# Designing a minibinder for a Sphingomonas solaris protein

The target is a nucleotidyltransferase domain-containing protein from Sphingomonas solaris.

Target sequence: MLRRSPDPCAAVTFGAMCEQIKTAIAESLKSHPSVASAWGFGSFFRGEDYHDIDILVVIEATNGRLLDISRAIRTTLLRIEHTIGTSIDLIILTETEFESRPLRDMDQLVRITA

Starting binder: RRFLRRLRRFLRRFPDFNPGFPILRRELESLYREVQANPEEAEEMIEDLDYFISEEFFEEISEEEGEDYEELNENKEKIKAALAELRARVAALQ

This is the structural model for those sequences.
Amino acid sequence: MLRRSPDPCAAVTFGAMCEQIKTAIAESLKSHPSVASAWGFGSFFRGEDYHDIDILVVIEATNGRLLDISRAIRTTLLRIEHTIGTSIDLIILTETEFESRPLRDMDQLVRITA
Amino acid sequence: RRFLRRLRRFLRRFPDFNPGFPILRRELESLYREVQANPEEAEEMIEDLDYFISEEFFEEISEEEGEDYEELNENKEKIKAALAELRARVAALQ
């Protein structure tokens, strides 16, 4: 069960809600030039029951600033949590790590960024 | 139990030890910096780390996921050592 709503006027189809969330994340990440791509995964993006939204952000490896960049991205996405009312479970990988396909569900990624 | 949920999900998503362990260590450093910035969260972090150090997580994974997490479970002592290191660093902030 994706969700239940007792108010029909408040109901949003999963497709429309998913696109709104993808757009919000994509827009927020534009302020982070190190972001190479962003992807959705997990139960939310598979259309299944969910408790949070799983997001993968891939960043360009930079000269020892990986933790600072990751912290900044994480702060940005925490602000989105308040707007969408759902927790974001964030994974940040470098491009090299992403190429190694370390995640369990690497074949089921939904692209968020262009 | 914010940290427990975050660490549990992280470990379930990286079943292969070799590519997963360096990423775990970076995640642990990120968690340390969060508590360093918000020391009031140290007690909760320690409680959550004790769950993973105490075997409960690895027993659950072994029962539920079987073969998918074999490599992770085979290296659990190395993972626990990294968690214990984080625990000690967080305790020192108090």
């Amino acid at each position: 069960m994706l969700r239940r709503s007792p108010d029909p006027c408040a109901a949003v189809t999963f497709g429309a809600m998913c696109e709104q969330i993808k757009t919000a994340i994509a827009e927020s990440l534009k302020s982070h030039p190190s972001v190479a791509s962003a992807w959705g995964f997990g139960s939310f993006f598979r259309g299944e029951d969910y408790h949070d939204i799983d997001i993968l952000v891939v960043i360009e490896a930079t000269n020892g600033r990986l933790l600072d960049i990751s912290r900044a991205i994480r702060t940005t996405l925490l602000r989105i949590e308040h707007t969408i009312g759902t927790s974001i479970d964030l994974i940040i990988l470098t491009e090299t790590e992403f190429e190694s396909r370390p995640l369990r569900d690497m074949d089921q990624l939904v692209r968020i960024t262009a | 139990r914010r940290f427990l949920r975050r660490l549990r999900r992280f470990l379930r998503r990286f079943p292969d030890f070799n590519p997963g362990f360096p990423i775990l260590r970076r995640e642990l450093e990120s968690l340390y910096r969060e508590v360093q910035a918000n020391p009031e969260e140290a007690e909760e972090m320690i409680e959550d780390l004790d769950y993973f150090i105490s075997e409960e997580f690895f027993e659950e994974i072994s029962e539920e996921e079987g073969e998918d997490y074999e490599e992770l479970n085979e290296n659990k002592e190395k993972i626990k050592a990294a968690l214990a290191e984080l625990r000690a660093r967080v305790a020192a902030l108090q």

All structures and effects here are computed predictions, and none has been tested experimentally.

## R13N/R26Y

Problem: Binder R13, in helix 1, rests on target F41 and I91, forms salt bridges with D54 and D89, and makes a backbone hydrogen bond with R104. Binder R26, in helix 2, touches target L66 and L67, hydrogen bonds to the I92 backbone and pairs with E97. What is the expected effect of R13N/R26Y on binding?

Solution: It is expected to diminish binding greatly, and no reliable pose emerges. Both replacements lack the charge to pair with the target's acidic residues, so either could be responsible.

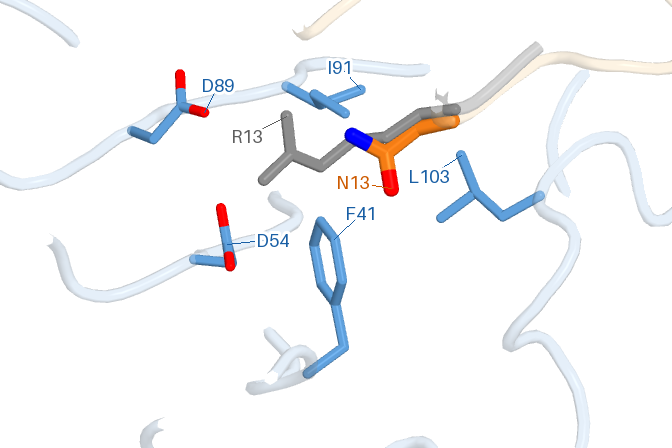
R13N near target F41, D54, D89 and I91, with the old side chain gray, the new one orange and target residues blue. Dashes in these pictures mark polar contacts in a single prediction; only those that persist from model to model count as bonds in the text.

## R5L/I23R

Problem: Binder R5, in helix 1, pairs with target D52, while I23, in helix 2, lies against target L93, E97 and P102. Is R5L/I23R a predicted help, a hindrance, or neither?

Solution: A large hindrance. L5 has no lasting contact, and R23 pairs with target E97 but leaves P102. The binder shifts, pulling its F14 off target I91 and L93. A new salt bridge seems a poor exchange for this nonpolar packing.

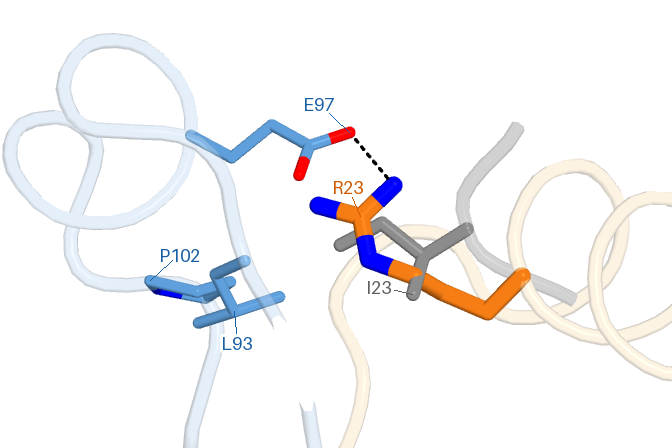
I23R beside target L93, E97 and P102.

## I23N/E29L

Problem: Binder I23 covers the target's L93 and P102 patch, and E29, further along helix 2, touches target L67. Would I23N/E29L make predicted binding worse or better?

Solution: Much worse, with no dependable placement of the binder. Small, polar asparagine probably covers that patch poorly, though E29L may contribute.

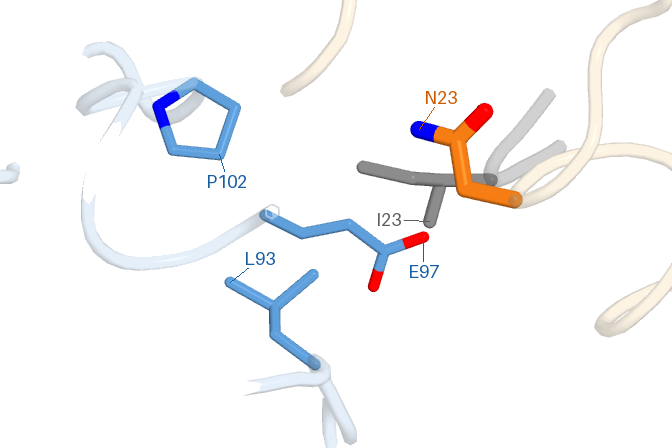
I23N with target L93, E97 and P102.

## I23K/E65Q

Problem: Binder I23 sits on target L93, E97 and P102, and E65, in a binder loop, forms a salt bridge with target R104. What should we expect from I23K/E65Q?

Solution: Binding is expected to fall sharply. K23 keeps L93 and pairs with E97, but both it and binder P19 lose target P102, while Q65 finds no stable partner. As with arginine, a charged tip may be no substitute for isoleucine's compact, nonpolar shape.

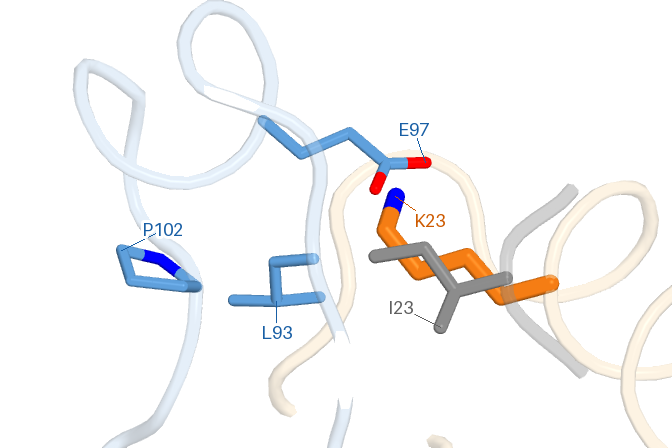
I23K next to target L93, E97 and P102.

## E27P

Problem: Binder E27, in helix 2, forms a salt bridge with target R74. What is your verdict on E27P: help, hindrance, or neither?

Solution: A severe hindrance in the prediction, which cannot settle on a pose. Proline removes the charge and cannot donate a helical backbone hydrogen bond, so a distorted helix may matter as much as the lost pairing.

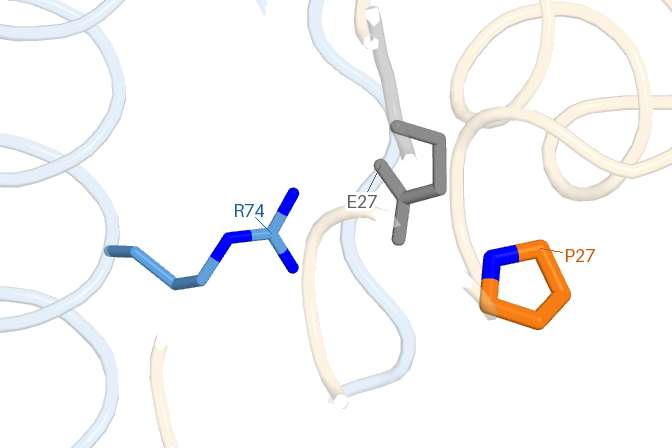
E27P near target R74, with the variant laid onto the earlier design's pose.

## R33M/Y69H

Problem: Binder R33, in helix 2, touches target L67 and pairs with target D68. Binder Y69, in a loop, leans on target R104 and hydrogen bonds to it. Would R33M/Y69H make the modelled binding better or worse?

Solution: Neither, to any clear degree. M33 lies against target L67 and R71, and H69 keeps a hydrogen bond to R104, suggesting that the lost salt bridge is dispensable. The working design stays as it is.

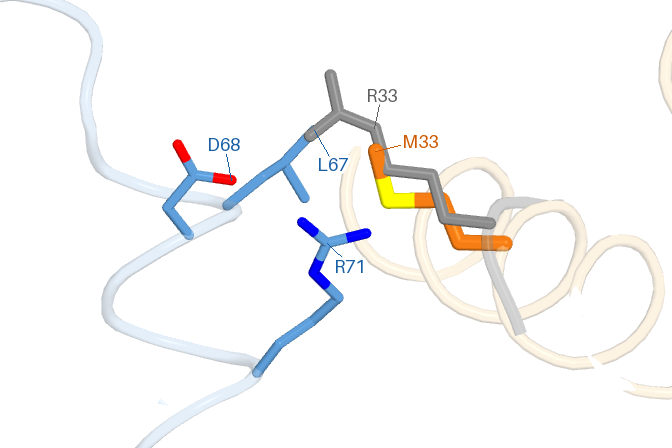
R33M among target L67, D68 and R71.

## R9K/R26M

Problem: Binder R9, in helix 1, pairs with target D52 and D89, and R26 links target L66 and L67 with I92 and E97. How is R9K/R26M expected to affect binding?

Solution: It is expected to weaken binding drastically, and no trustworthy pose remains. Lysine keeps the charge at 9, whereas methionine cannot reproduce R26's polar bonds. That makes R26M the likelier culprit, although it is not tested alone.

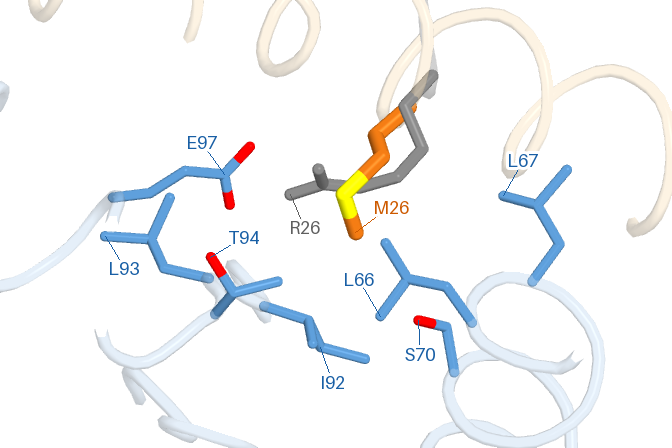
R26M with target L66, L67, I92 and E97.

## R33H/Y69F

Problem: Binder R33 contacts target L67 and D68, and binder Y69 both stacks against and hydrogen bonds to target R104. Does R33H/Y69F help or hinder predicted binding?

Solution: Neither, really. H33 only grazes target L67 and R71, and F69 stays against R104 without the hydrogen bond. Both positions appear tolerant, but the variant is not kept.

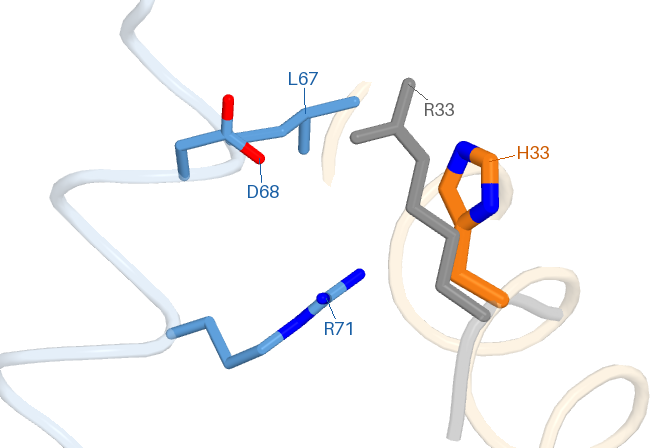
R33H beside target L67, D68 and R71.

## R26I/Y69V

Problem: Binder R26 reaches across target L66 and L67 to the I92 backbone and E97, and Y69 rests on target R104. Would R26I/Y69V leave predicted binding worse or better?

Solution: Far worse, without a credible pose. Isoleucine lacks arginine's reach and polar tip, which again points to position 26, though losing the ring at 69 could also count.

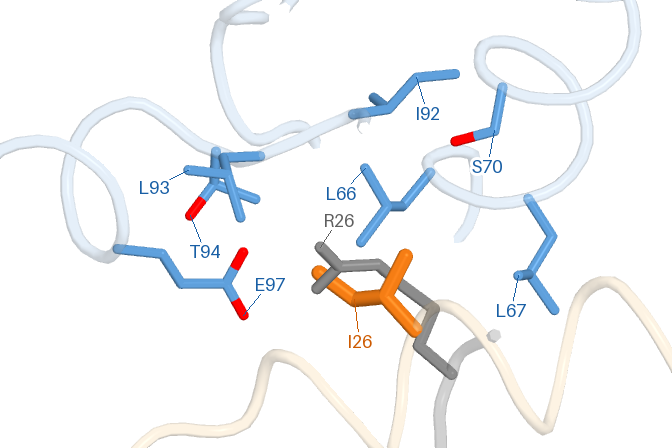
R26I near target L66, L67, I92 and E97.

## F14P/S62E

Problem: Binder F14, in the loop after helix 1, nestles against target I91, L93, P102 and L103. Binder S62, in helix 4, has no regular target contact. What is the expected effect of F14P/S62E?

Solution: A large loss of predicted binding. P14 merely brushes target P102, E62 still has no partner, and binder R9 and R13 lose salt bridges to target D52 and D54, respectively. Proline likely leaves the nonpolar patch underfilled and constrains the loop.

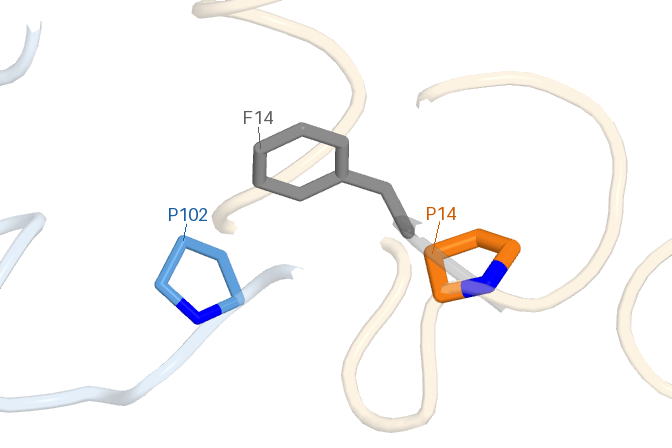
F14P by target P102, with the old binder laid onto the new pose.

## R9F

Problem: Binder R9 forms salt bridges with target D52 and D89, and also lies against the latter. Is R9F a help, a hindrance, or neither?

Solution: A predicted help, and this variant becomes the working design. F9 settles against target F41, D54, D89 and I91, while binder R5 takes over the pairing with D89. The ring probably exploits nonpolar surface among the acidic residues, with its neighbour supplying the charge.

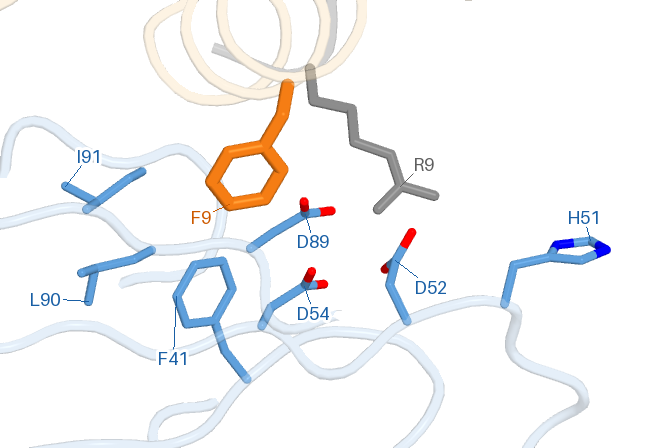
R9F among target F41, D52, D54, D89 and I91.

## I23N/Y69H

Problem: Binder I23 meets target L93, E97 and P102, and Y69 meets target R104. With F9 in place, would I23N/Y69H make modelled binding better or worse?

Solution: Much worse, and the binder's placement becomes uncertain. Y69H was tolerated alongside R33M, so the loss of nonpolar packing at 23 is the likelier cause.

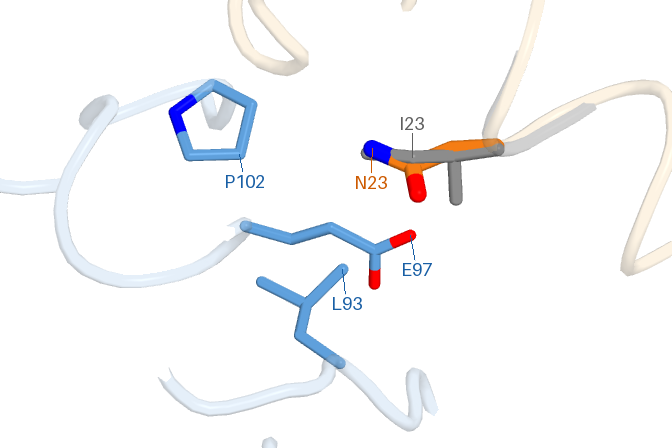
I23N near target L93, E97 and P102, with the variant laid onto the earlier design's pose.

## R6A

Problem: Binder R6, in helix 1, lies against target R74, bringing two positive charges close together. What does R6A do to expected binding?

Solution: It diminishes it greatly, leaving no reliable pose. Relieving the repulsion might seem useful, but arginines can stack, and alanine offers little surface. Still, earlier variants lose this contact without harm, so the contacts do not fully explain the result.

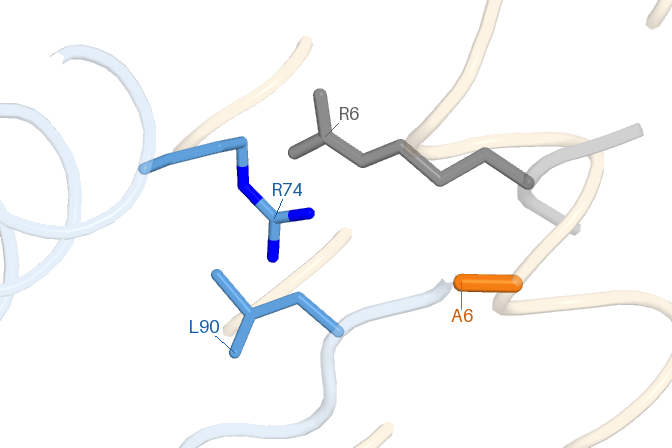
R6A near target R74 and L90, with the variant laid onto the earlier design's pose.

## R13K/S30L

Problem: Binder R13 now pairs with target D54 and D105, besides touching F41 and I91 and bonding to the R104 backbone. Binder S30, in helix 2, scarcely reaches target L67. Your verdict on R13K/S30L?

Solution: A help, by the prediction, and both changes join the working design. K13 keeps those contacts except the D54 salt bridge, and L30 lies against target L67, S70 and R71. Leucine plausibly fills space that serine left open, though the two changes share the credit.

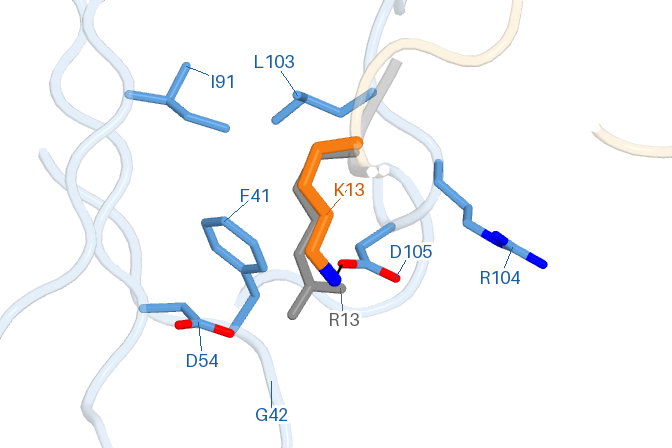
R13K with target F41, D54, I91, R104 and D105.

## F14M/P15G

Problem: Binder F14 covers target I91, L93, P102 and L103, and its loop neighbour P15 touches target R104. Would F14M/P15G make predicted binding worse or better?

Solution: Better, and the pair is carried forward. M14 retains only P102 and L103, but binder G15 and D16 both form backbone hydrogen bonds with target P102. Binder F9 also reaches target L90, and P19 reaches S100. A more flexible loop may fit the target's backbone more closely, although neither change is tried separately.

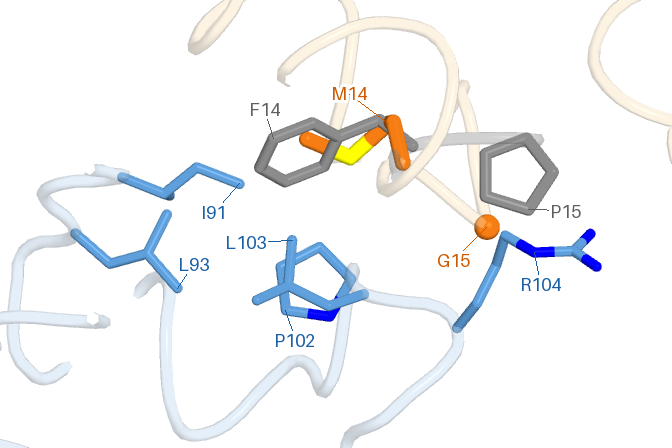
F14M/P15G beside target I91, L93, P102, L103 and R104.

## K13R/R26V

Problem: In this working design, binder K13 pairs with target D54 and D105, while R26 still contacts target L66, L67, I92 and E97. What do you expect of K13R/R26V?

Solution: Predicted binding drops steeply. R13 reproduces lysine's contacts, whereas V26 keeps only L66 and L67, and binder P19 leaves target S100 and P102. The lost polar bonds at 26 are the probable cause, consistent with every other replacement there.

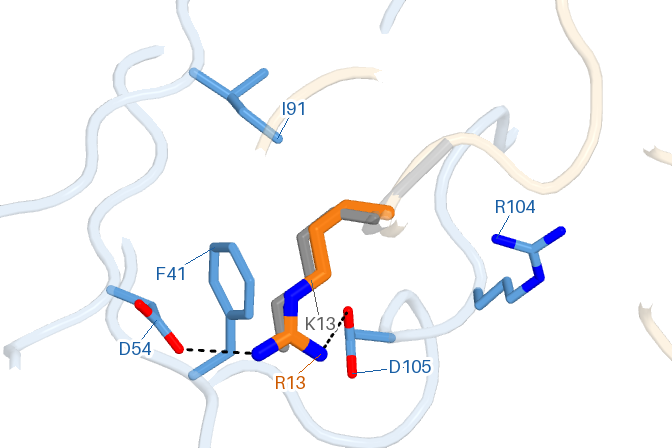
K13R among target F41, D54, I91, R104 and D105.

## R5N/Y69F

Problem: Binder R5 pairs with target D52 and D89, and Y69 now simply rests on target R104. Is R5N/Y69F a help, a hindrance, or neither?

Solution: Neither, in the prediction, so the working design stands. N5 makes no persistent contact and F69 stays on R104. R5's salt bridges appear to add little here, perhaps because water competes for them.

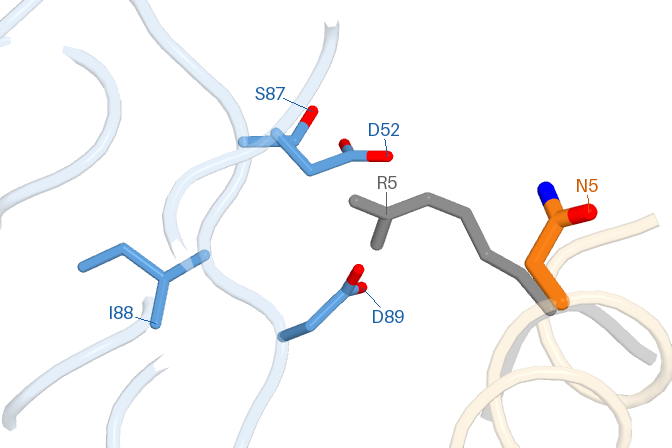
R5N near target D52 and D89.

## What the target wants

The best design carries R9F/R13K/F14M/P15G/S30L. It has a confidently modelled interface and is predicted to bind far better than the starting binder.

Final binder: RRFLRRLRFFLRKMGDFNPGFPILRRELELLYREVQANPEEAEEMIEDLDYFISEEFFEEISEEEGEDYEELNENKEKIKAALAELRARVAALQ

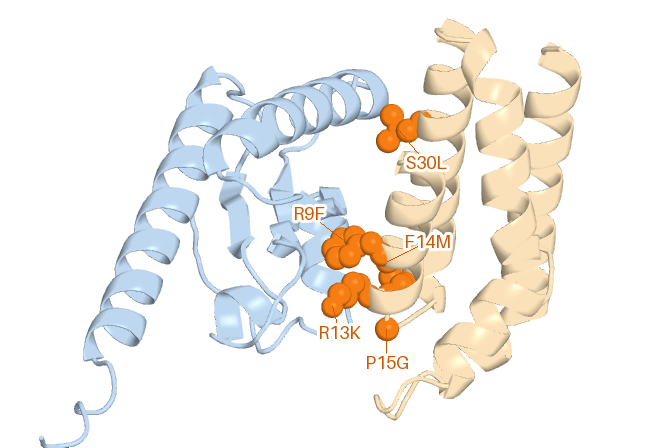
The final complex, with the target pale blue, the binder pale orange and side chains that differ from the start as orange spheres.

The predictions favor an aromatic ring at binder position 9, against target F41 and I91, and a long, positive side chain at 13, near target D54 and D105. In the following loop they favor methionine at 14 together with glycine at 15, meeting target P102 and L103.

On helix 2, they favor nonpolar isoleucine at 23 over target L93 and P102, and arginine at 26 reaching target I92 and E97. Leucine at 30, introduced with K13, suits target L67. Binder positions 5, 33 and 69 look more forgiving.

The changes to avoid, on these predictions, are polar or charged residues at 23, uncharged replacements at 26 and proline at 14, although each was tried only alongside another change. Proline at 27 and alanine at 6 are each enough alone to cause a large predicted loss.